The target was the head-tail adaptor protein from unclassified Muribaculaceae.

Target sequence: MKAGNLKPLLRVYRPVHTTDPGTGADRTVWERGRVILAERVRHTSTARVENRELFTDYRAEYRLRIQHRLTDTMRVEDTATGTLYAIVGIFPDPANGMLRISCERVND

Starting minibinder sequence: SLSLKELAEKIVERLEDKLSIKGIRRVIREFSDYFKLRGNDSDYIELYSVEGDVLAAMSIEDGRIQIDPNEGDPEIMAFLLELGRKINEKYR

All structures and binding effects described here were predicted by computation, and none was measured experimentally.

In the first round, the binder replacements Q66->D/D68->M/E71->W scored far below the starting design, which remained the template. On the binder's third strand, Q66 had rested against target R34, while D68 had touched target I36 and hydrogen-bonded to target H68 and the L37 backbone. In the following loop, E71 had made a backbone hydrogen bond to target K2. The variant could not be placed reliably on the target, so its new contacts were unknown and no single replacement could be blamed.

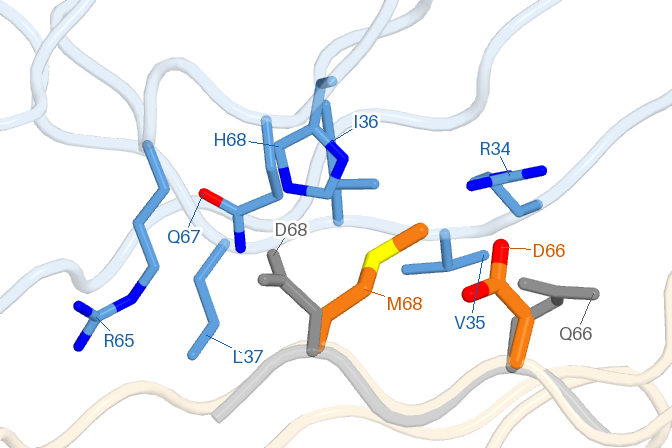
D68->M/Q66->D overlaid on the template's pose, with old side chains in gray, new ones in orange, and target residues including R34, I36 and H68 in blue. In every panel, a dashed line is a polar contact in that particular model; the discussion ignores those that don't recur across predictions.

D68->Y alone was predicted to impair binding severely, and left the binder's position uncertain. Tyrosine can form hydrogen bonds, but its large, neutral ring probably could not reproduce the way aspartate joined target H68 and the L37 backbone.

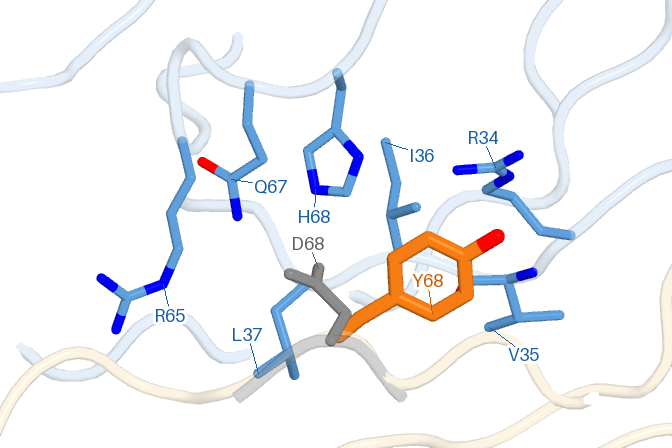
D68->Y overlaid on the template's pose beside target I36, L37 and H68.

With D68->Q, predicted affinity was again much lower, and no dependable complex emerged. Glutamine is polar and much smaller than tyrosine, which suggested that the site needed more than polarity: perhaps the short reach of aspartate, its negative charge near target R65, or both.

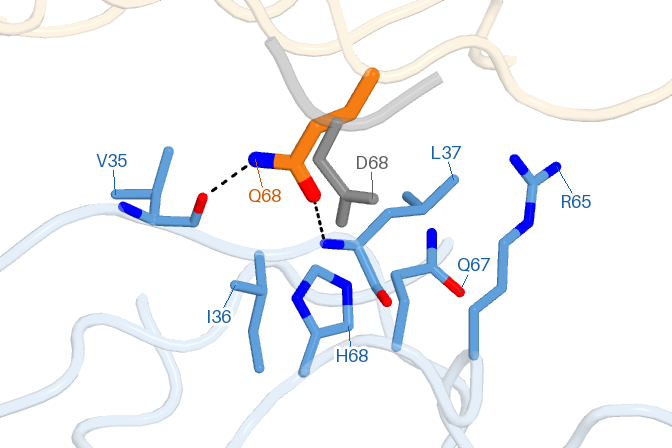
D68->Q with target L37, R65 and H68.

A57->H/N70->S/E71->K ranked far worse than the template. Binder A57, on the second strand, had lain against target V35 and L37, loop residue N70 had also met L37, and E71 had bonded to target K2. Histidine may have crowded the hydrophobic patch, but without a credible bound structure or separate variants this remained conjecture.

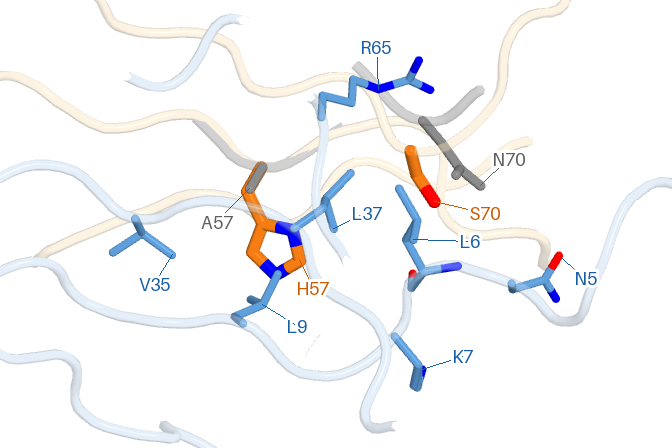
A57->H/N70->S superimposed on the template's pose near target K7, V35 and L37.

Predicted binding was improved by E46->L, and this variant became the template. On the binder's first strand, glutamate had sat against target L9. Leucine kept that contact, and binder N70 gained a hydrogen bond to target K7. A hydrocarbon side chain probably suited L9 better because it could cover the nonpolar surface without the cost of drawing a charge out of water.

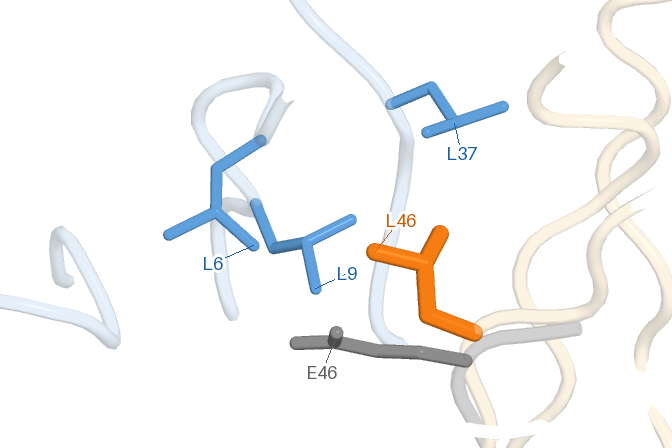
E46->L with target L6, L9 and L37.

In the sixth round, D68->R scored far below the new template and gave no trustworthy binding mode. The aspartate that had bonded to target H68 and the L37 backbone gave way to a long, positive side chain. Crowding and repulsion from target R65 were both plausible, although the neutral replacements indicated that repulsion was not needed for a large loss.

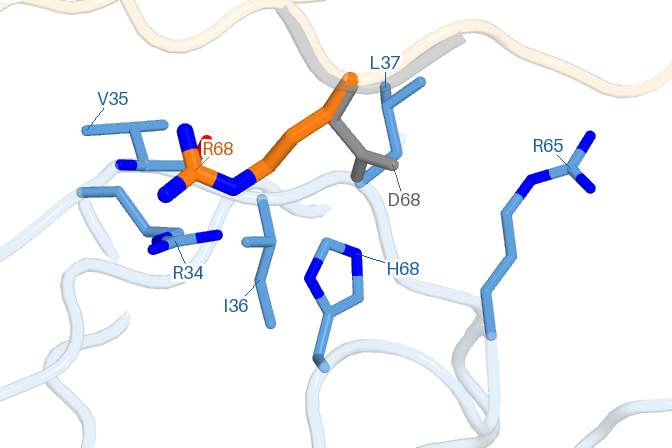
D68->R overlaid on the template's pose near target L37, R65 and H68.

R38->Y/D43->W/D68->P greatly reduced predicted binding, and the new contacts could not be established. Of the two binder loop residues, R38 had made no lasting contact, whereas D43 had formed salt bridges with target R11 and R32, which tryptophan cannot do. Proline removed the carboxylate at position 68 and may also have distorted the strand. Given the earlier rounds, losing D68 might have sufficed.

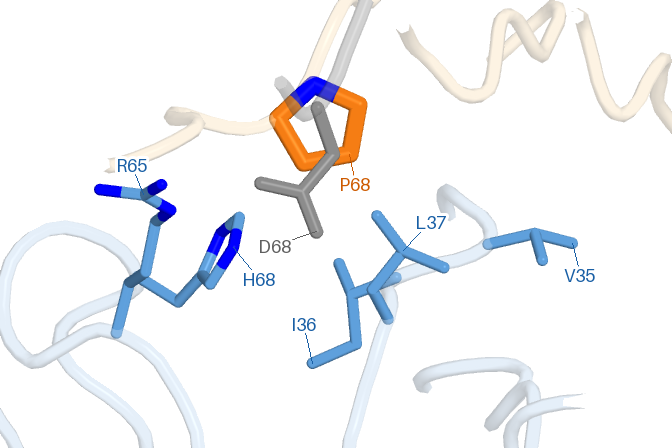
D68->P superimposed on the template's pose beside target I36, L37 and H68.

A57->G/I60->F/E61->L, all on the binder's second strand, ranked far worse. A57 had contacted target L37, and I60 had only grazed target G33. E61 had lain along G33, formed salt bridges with target R14 and R34, and hydrogen-bonded to the R34 backbone. The variant's placement was unresolved, but loss of those charge pairs and loosening of the strand by glycine were possible causes.

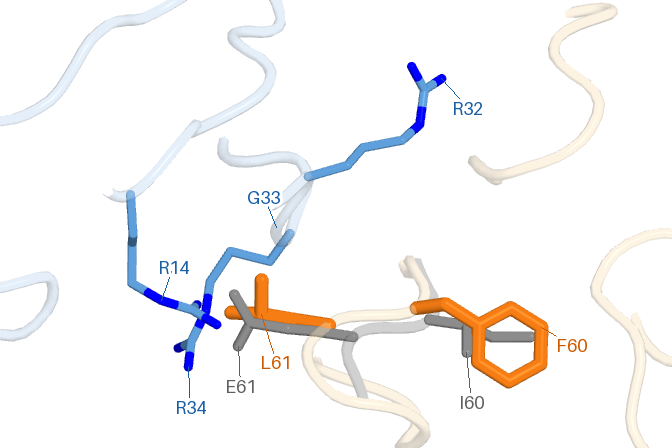
E61->L/I60->F overlaid on the template's pose with target R14, G33 and R34.

L2->M left predicted binding essentially unchanged and was not carried forward. Neither side chain made a persistent target contact from this loop at the binder's amino terminus, consistent with the neutral result.

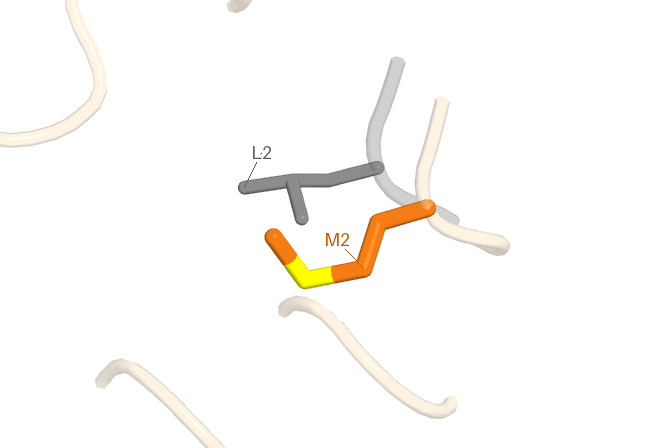
L2->M, with no target residue near enough to be drawn.

Predicted affinity was much lower for V54->A/D62->A/E71->I, three replacements in binder loops. V54 had leaned on target L37, and D62 had paired with target R14 despite lying near the negative target E31. E71 had no stable contact in this template. Trimming a hydrophobic contact and removing a salt bridge could both have contributed, though the modelled complex was too uncertain to tell.

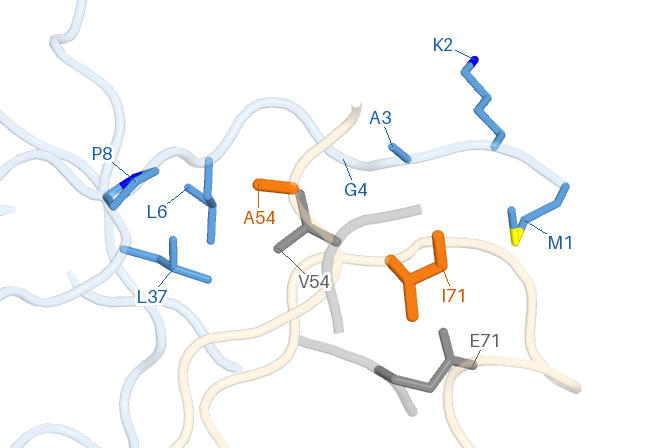
V54->A/E71->I with target K2, L6 and L37.

The eleventh round, L46->R/A57->M/D68->L, scored far below the template and yielded no reliable arrangement. It introduced a charge where binder L46 had met target L9, enlarged the small residue facing target L37, and removed the hydrogen-bonding side chain of binder D68. Each was a plausible liability, but their effects could not be separated.

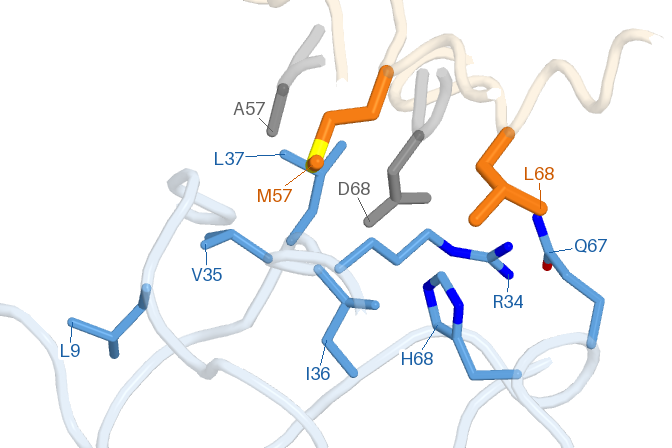
D68->L/A57->M with target V35, I36, L37 and H68.

Q66->E was predicted to impair binding. Glutamine had rested on target R34, but glutamate only brushed it, despite their opposite charges. The binder also lost the hydrogen bonds from E61 to the target R34 backbone and from N70 to target K7, along with the salt bridge from D62 to target R14. Another carboxylate on an already acidic face may have shifted the fit.

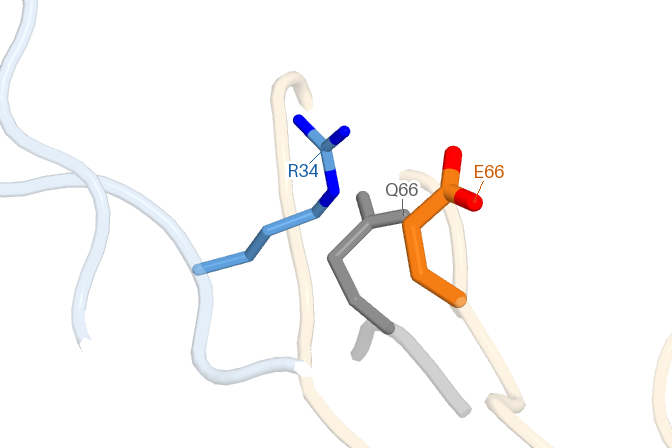
Q66->E beside target R34.

Y44->F/E51->F/E61->I ranked far worse, and its bound geometry was unclear. In the binder's loops, Y44 had covered target L9 and V35, while E51 had no regular partner. Phenylalanine preserved the ring at position 44, whereas isoleucine could not replace the salt bridges from E61 to target R14 and R34. Loss of E61 was therefore a likely contributor, though it was not isolated.

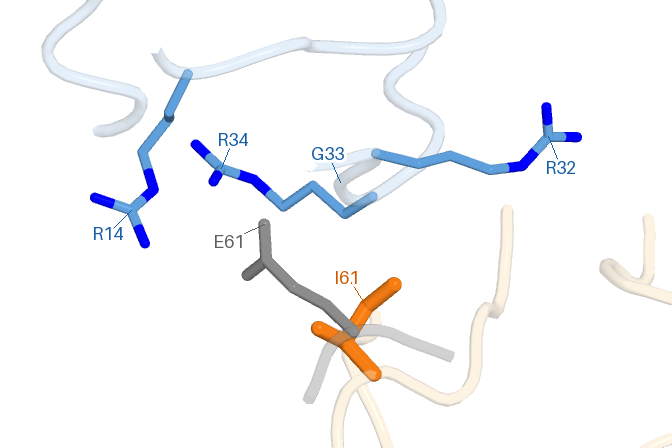
E61->I with target R14, G33 and R34.

Predicted affinity was higher with Q66->I, which was carried into the template. Like glutamine, isoleucine lay against target R34, so no new contact explained the gain. Its branched, nonpolar side chain may have suited both the binder's strand and the hydrocarbon stem of the arginine. Together with Q66->E, this suggested that packing mattered more here than charge pairing.

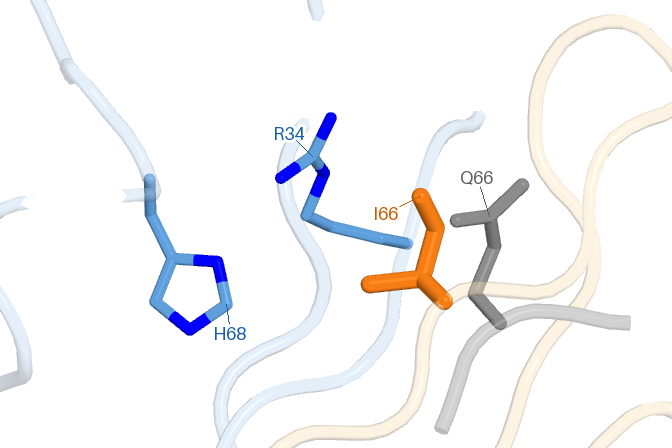
Q66->I with target R34 and H68.

Y48->E/E61->Y/D62->F sharply reduced predicted binding. Binder Y48, on the first strand, had made no consistent contact, but E61 and D62 had formed salt bridges with target R34 and R14, respectively. No convincing complex was obtained, possibly because aromatic rings had replaced both acids facing this basic patch.

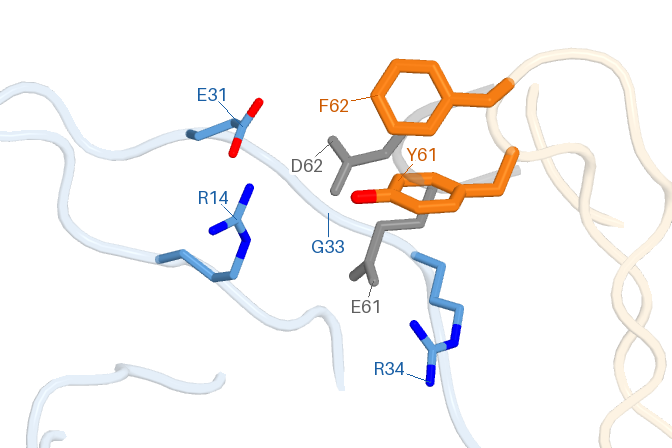
E61->Y/D62->F with target R14, E31 and R34.

V12->I/E51->K/E71->L scored above the template, and all three replacements were kept. Binder position 12, in the first helix, and loop position 51 had no sustained target contact before or after. E71 had also lacked one, but L71 settled against target M98. This hydrophobic contact was the most visible explanation, although effects of the other two replacements on the fold or overall charge could not be excluded.

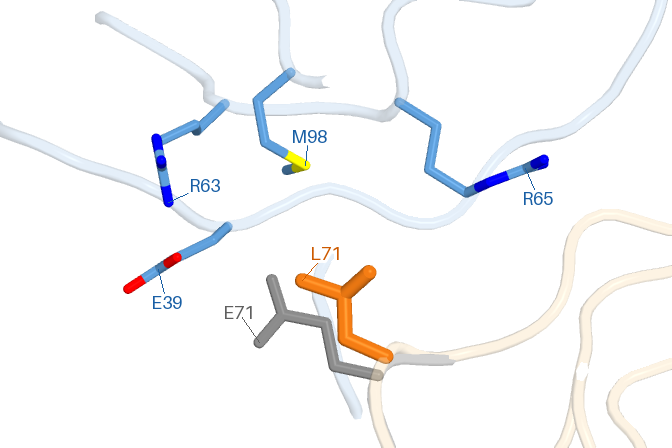
E71->L with target E39, R63, R65 and M98.

This variant was the best overall. It carried V12->I/E46->L/E51->K/Q66->I/E71->L and ranked far better than the starting design, with a confidently predicted interface.

Final sequence: SLSLKELAEKIIERLEDKLSIKGIRRVIREFSDYFKLRGNDSDYILLYSVKGDVLAAMSIEDGRIIIDPNLGDPEIMAFLLELGRKINEKYR

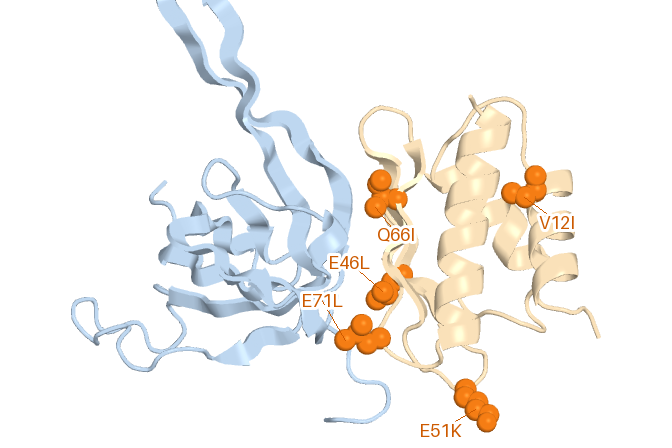
The whole final complex, with the target in pale blue, the binder in pale orange, and side chains that differ from the start as orange spheres.

Overall, the predictions favored a binder that hydrogen-bonded to the backbone of the target's R34 to L37 strand through S59, E61 and D68. The clearest preference was for the short, acidic D68, which also bonded to target H68 and, in the final complex, formed a salt bridge with target R65. Other binder acids met the target's arginines: D43 paired with R11 and R32, E61 with R14 and R34, and D62 with R14. These three were replaced only in combinations, so their individual importance was less certain.

Around these polar contacts, the predictions favored nonpolar binder side chains: leucine at 46 against target L9, isoleucine at 66 against target R34, and possibly leucine at 71 against target M98. The binder's aromatic Y44 and Y48 and small V54 and A57 covered the target's hydrophobic L6, L9, V35 and L37. The changes to avoid were replacing D68, placing glutamate at 46 or 66 and, more tentatively, enlarging A57 or exchanging the arginine-paired acids for hydrophobic residues.